# Editing a nanobody against a BolA family regulator

The starting design was a 122-residue nanobody (VHH), modelled against a BolA family transcriptional regulator from Pseudomonadota. All structures and outcomes here are computational predictions, and none was checked in the laboratory.

Target: MSARSDEIHHLLMQAFNPSALQVEDESWKHAGHTGAKESGGGHFVVHITAAKFSGKSRIACHRMVNQTLKDKFGPMIHALSIHTKAL

Starting nanobody: QVQLVESGGGSVQAGGSLRLSCAASGSIDWILRMGWYRQAPGKQRELVAAIWSNGITDYADFVKGRFTISRDNAKNTVYLQMNSLKPEDTAVYYCKARDLLGSPDDDEYQYWGQGTQVTVSS

Computed backbone of the complex, before any changes:
């Protein structure tokens, strides 16, 4: 629903052409007061089903997703939980 | 195996400076974030400063411009320049590195150093 989750969704759609993609913004679970000036990134959960994951280990699939989004860590993404499925 | 080696800790008078270094070695795919946490006796470990691979930094509010974090991505090394040190900065300082595969939901691909003592005398 957030603008950041829409941007993540867009990037993953372009990179993987997935048959299913859900991006959840869970930043509210981590909105505590840390006493630190964070870069502003949120906490997201990705559920993605794509043909590109076929024949690959879970770690390899997670690497593919993280590398697609690596330039968004910091200002957009502080933490990312990834759930992949192959077709 | 990933290993983090801290150096540069020690004892200094209030108002003094120290420079911490942390070098990461081993089977690291790509370091997304490196930083420093500290823990004084009886207190929880707290973020001091962190730097992302793209150069963006995070600082704890108590730093107030006294510390500067920097990173040499080619050497997988992070530095913490600590100026205007105060007795309340006395703690064990821990280096932390998060691999690109790391997740806050588990400890995999997140690595800690053994810590280096910083002692600031009044």
């Amino acid at each position: 629903m957030s603008a950041r989750s829409d941007e993540i969704h867009h990037l993953l759609m372009q990179a993987f052409n997935p048959s299913a993609l859900q991006v959840e913004d869970e930043s509210w679970k981590h909105a505590g007061h840390t006493g630190a000036k964070e870069s502003g990134g949120g906490h997201f959960v990705v559920h993605i089903t794509a043909a590109k994951f076929s024949g690959k280990s879970r770690i390899a699939c997670h690497r593919m997703v993280n590398q697609t989004l690596k330039d968004k860590f910091g200002p957009m993404i502080h933490a990312l939980s990834i759930h992949t499925k192959a077709l | 195996q990933v290993q983090l080696v801290e150096s540069g800790g020690g004892s200094v008078q209030a108002g003094g400076s120290l420079r911490l270094s942390c070098a990461a070695s081993g089977s690291i795919d790509w370091i997304l974030r490196m930083g420093w946490y500290r823990q004084a006796p009886g207190k929880q470990r707290e973020l001091v400063a962190a730097i992302w691979s793209n150069g963006i930094t995070d600082y704890a509010d108590f730093v107030k411009g006294r510390f500067t974090i920097s990173r040499d991505n080619a050497k997988n090394t992070v530095y913490l320049q600590m100026n205007s040190l105060k007795p309340e900065d006395t703690a064990v300082y821990y280096c932390k590195a998060r691999d690109l595969l790391g997740s806050p939901d588990d400890d995999e691909y997140q690595y800690w150093g053994q810590g280096t003592q910083v002692t600031v005398s009044s």

Residues are numbered sequentially along each chain, not by an antibody scheme. The binder's CDR2 sat against target loops, with W52 on F73, G74 and H78, and both W52 and D58 hydrogen-bonded to target S39. From CDR1, D29 and R33 formed salt bridges with target R63 and E38, respectively. CDR3 laid L100 and L101 along the target helix spanning H62 to Q67 and also reached the target strand at A79 and S81.

## Step 1: N54V and I56T

In CDR2, N54 hydrogen-bonded to the backbone of target F73, and I56 rested on target P75. With both replaced, the design ranked far higher than the start and became the baseline. V54 lay against target D71, while T56 only grazed S39 and P75. The contacts, which also included the loss of a backbone hydrogen bond from L100 to target N66, do not explain so large a gain.

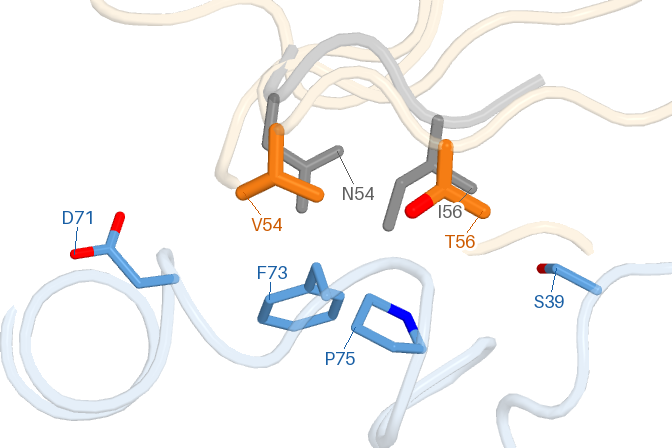
N54V and I56T near target S39, D71, F73 and P75, with old side chains in gray, new ones in orange and target residues in blue. The close-ups each come from a single predicted structure, whose polar contacts are dashed; the text follows the consensus of the predictions, so the two can differ.

## Step 2: W52Y and T56G

W52 covered target F73, G74 and H78 and hydrogen-bonded to S39, whereas T56 made only glancing contact. The predicted effect was strongly negative, and the baseline stayed. No reliable pose emerged. Tyrosine may cover this patch less fully than tryptophan, and glycine may have loosened CDR2.

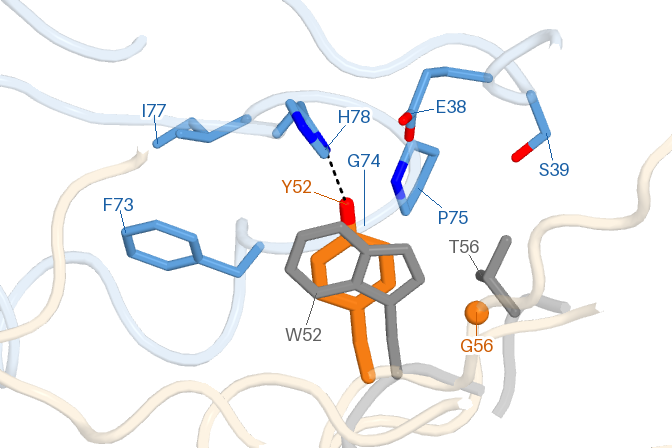
W52Y and T56G beside target S39, F73, G74, P75 and H78.

## Step 3: L32N and L100Y

L32 in CDR1 touched target F73, and L100 in CDR3 lay on target N66 and Q67. The variant outperformed the baseline in silico, so both edits were carried forward. Y100 spanned target N66, K70 and F73, while N32 hardly reached F73. The larger ring plausibly took over packing from L32, though neither edit was tried alone. Target R63 also changed partners, releasing binder D29 for a salt bridge with D99 and contact with W30.

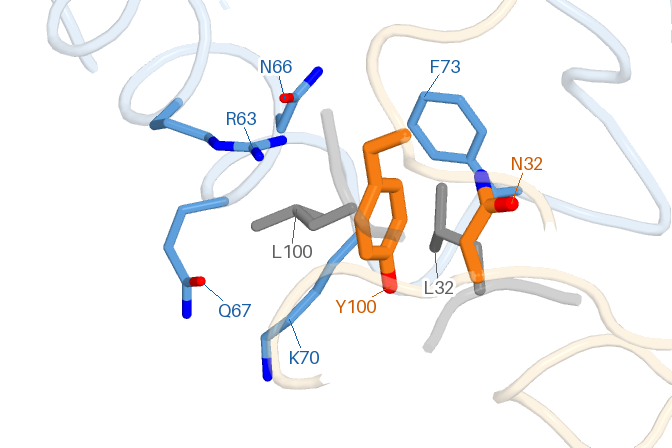
L32N and L100Y with target R63, N66, Q67, K70 and F73.

## Step 4: L101F and D105V

In CDR3, L101 sat against target H62 and R63, and D105 hydrogen-bonded to target H30. This pair of edits ranked far lower and was dropped. The complex could not be modelled with confidence. Phenylalanine may have been too bulky against the helix, and valine could not supply the aspartate's hydrogen bond.

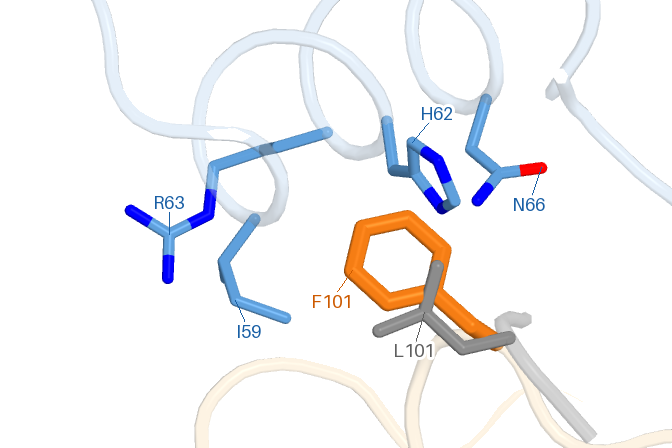
L101F next to target I59, H62, R63 and N66.

## Step 5: D99N and Y100N

D99 held the salt bridge to target R63, and Y100 covered target N66, K70 and F73. With asparagine at both positions, the design underperformed by a wide margin in silico and was set aside. Its placement was uncertain, perhaps because a charge pair and a broad aromatic surface disappeared together.

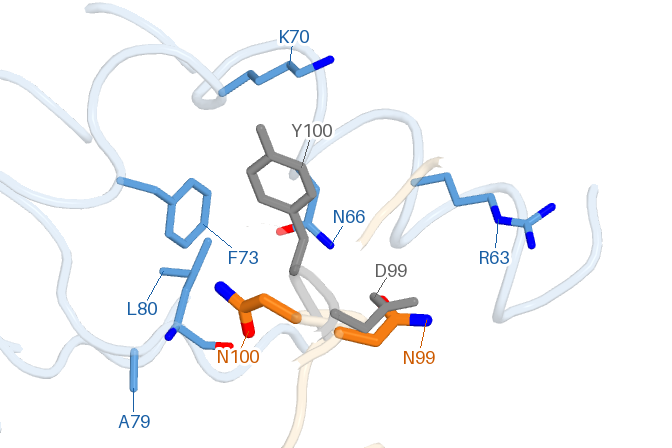
D99N and Y100N near target R63, N66, K70 and F73.

## Step 6: R98H and D99E

R98 hydrogen-bonded to the backbone of target H78, next to the pairing of D99 with target R63. The edits had a large negative predicted effect and were not kept. E99 preserved the salt bridge, but H98 found no stable partner, and binder R33 lost its bridge to target E38. This suggests that histidine lacked arginine's reach, although the longer glutamate may also have contributed.

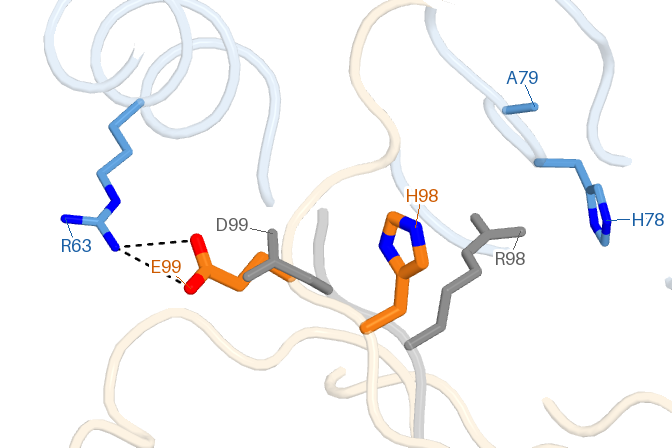
R98H and D99E with target R63, H78 and A79.

## Step 7: W30Q and R98N

Binder W30 lay on target R63 and N66, while R98 reached the backbone of target H78. The result ranked far below the baseline, which was retained. No dependable pose was found. Glutamine offers less packing surface than tryptophan, and asparagine is much shorter than arginine, so either loss could have mattered.

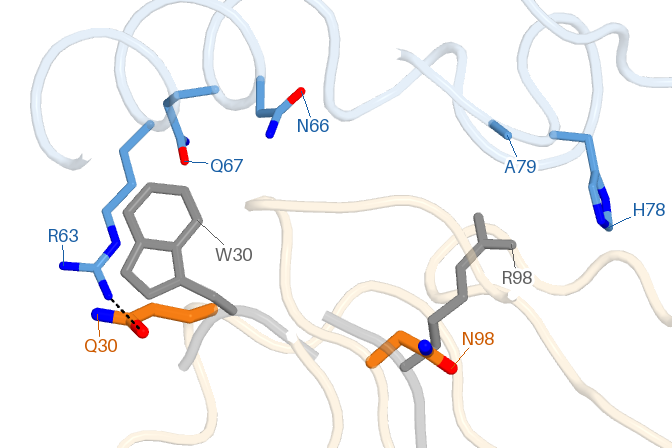
W30Q and R98N beside target R63, N66 and H78.

## Step 8: R33K and W52T

R33 paired with target E38, and W52 rested on target F73, G74 and H78. In silico the variant underperformed heavily, and it was discarded. It could not be placed reliably. Since lysine kept the positive charge, removal of the large indole ring seems the likelier cause, but the edits were not separated.

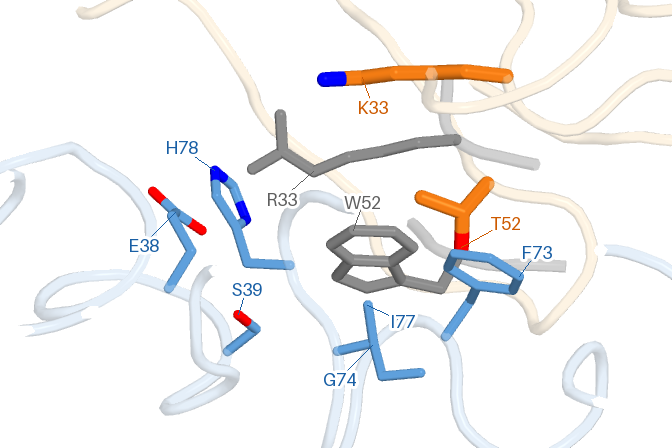
R33K and W52T near target E38, F73, G74 and H78.

## Step 9: D58L and Y100Q

Binder D58 hydrogen-bonded to the backbone of target S39, close to the like-charged E38, and Y100 lay across target N66, K70 and F73. The predicted effect was sharply negative, leaving the baseline unchanged. The pose was unresolved. Any relief of charge repulsion was probably outweighed by losing the hydrogen bond, the aromatic packing or both.

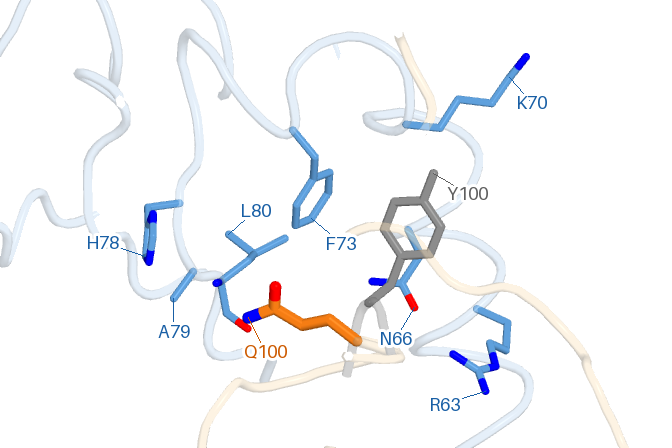
Y100Q, laid onto the earlier design's pose, with target N66, K70 and F73.

## Step 10: R33Y and Y109F

R33 formed its salt bridge with target E38, while Y109 in CDR3 merely brushed target R58 and I59. The design ranked much lower and was not pursued. It gave no trustworthy pose. A rigid ring may have fitted poorly where flexible arginine had been, but a role for the Y109 hydroxyl cannot be excluded.

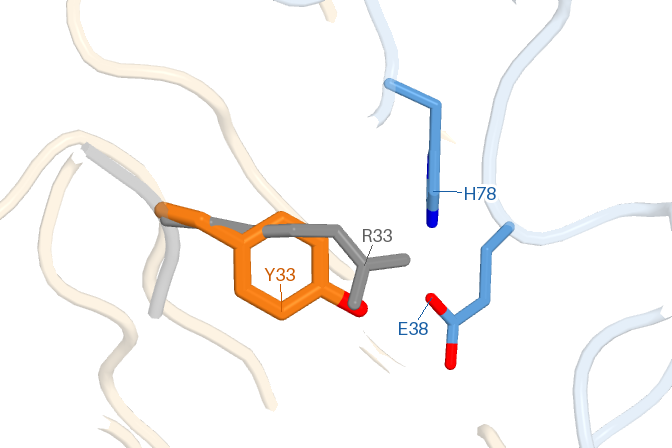
R33Y beside target E38 and H78.

## Step 11: Y59S and S103I

Binder Y59 in CDR2 only skimmed target K37, and S103 in CDR3 had no consistent target contact. The predicted effect was positive, and this became the baseline. S59 made a backbone-to-backbone hydrogen bond with target K37, and I103 settled on target S81. The smaller serine may have let the backbones approach, while isoleucine added packing surface. Binder D58 also gained a hydrogen bond to target S39. R33 lost its salt bridge to target E38, suggesting that the pairing was dispensable here.

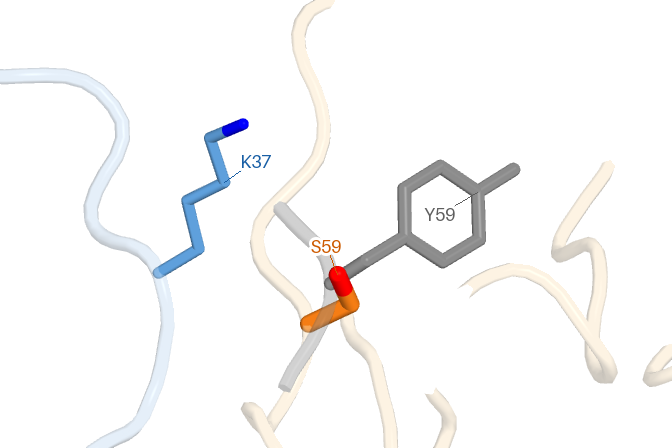
Y59S next to target K37.

## Step 12: W30Q and D99Y

W30 and D99 both engaged target R63, by packing and by charge respectively, and W30 also touched target N66. Replacing them sent the design far lower in rank, so neither edit was adopted. No convincing pose formed, plausibly because the arginine lost both of these partners at once.

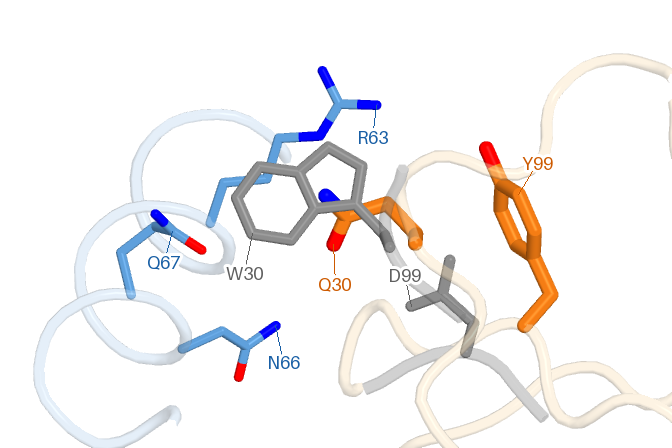
W30Q and D99Y with target R63, N66 and Q67.

## Step 13: W30R and D99Q

The same partners of target R63 were changed, this time to arginine and glutamine. The variant greatly underperformed in silico and was dropped. Its position on the target was again uncertain. Removing the acid while adding a positive charge near target R63 may have turned attraction into repulsion.

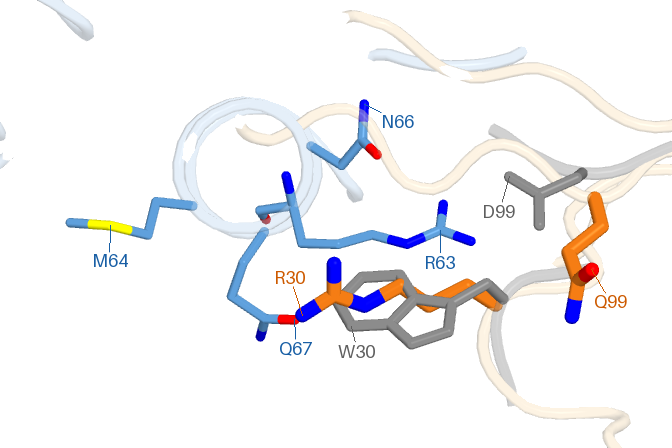
W30R and D99Q, laid onto the earlier design's pose, near target R63, N66 and Q67.

## Step 14: D58I and D99Q

Binder D58 touched target E38 and hydrogen-bonded to the backbone and side chain of S39, while D99 paired with target R63. A large negative effect was predicted, and the baseline stood. Binder I58 kept only the E38 contact, and Q99 had no lasting partner. The pose shifted, moving W30 onto target R58 and I59 and returning target R63 to binder D29. The lost polar contacts had probably helped to fix the binder's orientation.

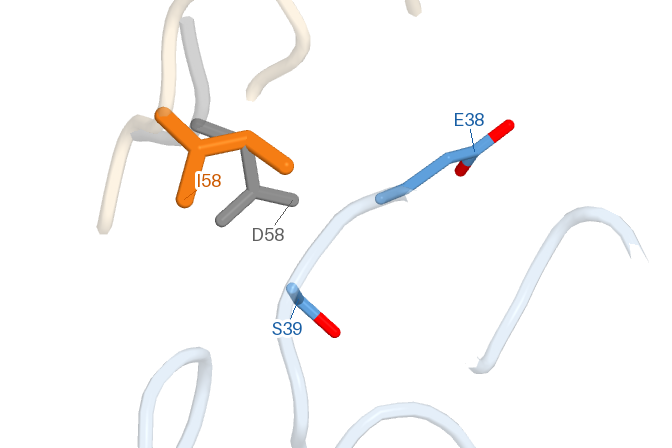
D58I beside target E38 and S39, with the old binder laid onto the new pose.

## Step 15: D58N and S59K

Binder D58 and S59 held a target loop through hydrogen bonds to S39 and K37, respectively. The edited design ranked far lower and was rejected. N58 bonded to the backbones of target E38 and S39, but K59 made no steady contact. In the altered pose, D99 lost target R63. Lysine may have been unwelcome near the positive target K37, though its effect was not isolated.

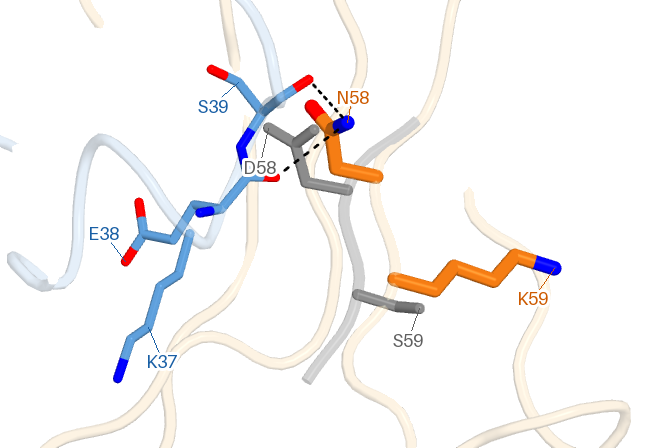
D58N and S59K with target K37, E38 and S39.

## Step 16: S59N and Y100R

S59 was bonded backbone to backbone with target K37, and Y100 rested on target N66, K70 and F73. This variant underperformed severely in silico and was not kept. N59 preserved the backbone bond. R100 hydrogen-bonded to target N66 and the L80 backbone but no longer touched K70, and the binder moved, separating W30 and D99 from target R63. A positive side chain may suit this already basic helix poorly, despite the new hydrogen bonds.

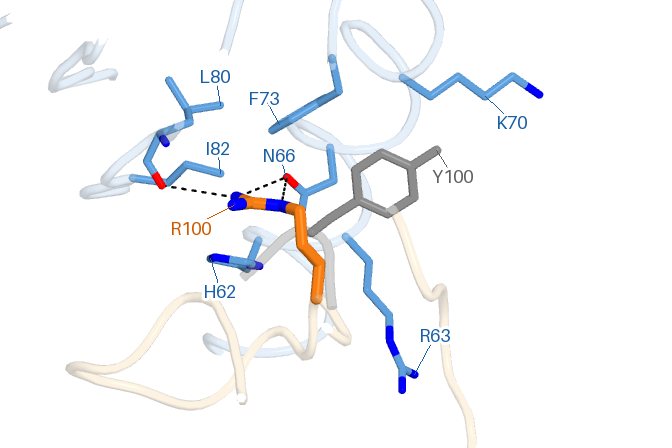
Y100R near target R63, N66, K70, F73 and L80.

## The resulting design

The best design came from step 11 and carried L32N, N54V, I56T, Y59S, L100Y and S103I. It ranked far higher than the start, and its interface was predicted with moderate confidence.

Final nanobody: QVQLVESGGGSVQAGGSLRLSCAASGSIDWINRMGWYRQAPGKQRELVAAIWSVGTTDSADFVKGRFTISRDNAKNTVYLQMNSLKPEDTAVYYCKARDYLGIPDDDEYQYWGQGTQVTVSS

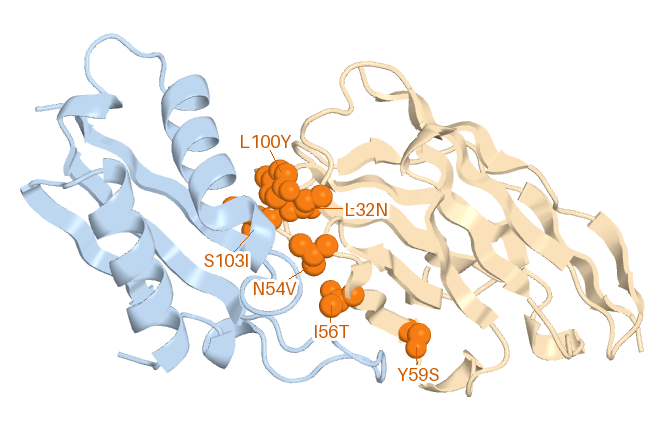
The whole final complex, with the target in pale blue, the binder in pale orange and side chains that differ from the start as orange spheres.

## What this target wants from a binder

Along the target helix, the predictions favored an acid at binder position 99 to pair with R63, surrounded by broad packing groups: W30 on target R63 and N66, Y100 across N66, K70 and F73, and L101 on H62 and R63. At the target strand, they favored nonpolar I103 and P104, against S81 and A79.

On the target loops, the preferred design placed the large ring of W52 over F73, G74 and H78 and extended the long R98 to the H78 backbone. It used D58 to hydrogen-bond with target S39 and a small serine at binder position 59 beside target K37. Compact V54 and T56, introduced together, brought the largest improvement.

The predictions disfavored neutralizing D99, shrinking the aromatics at binder positions 30, 52 and 100, shortening R98, replacing D58 or R33, enlarging L101, and adding positive charge at binder positions 30, 59 or 100. Every step changed two residues, so each of these single-position preferences remains an inference.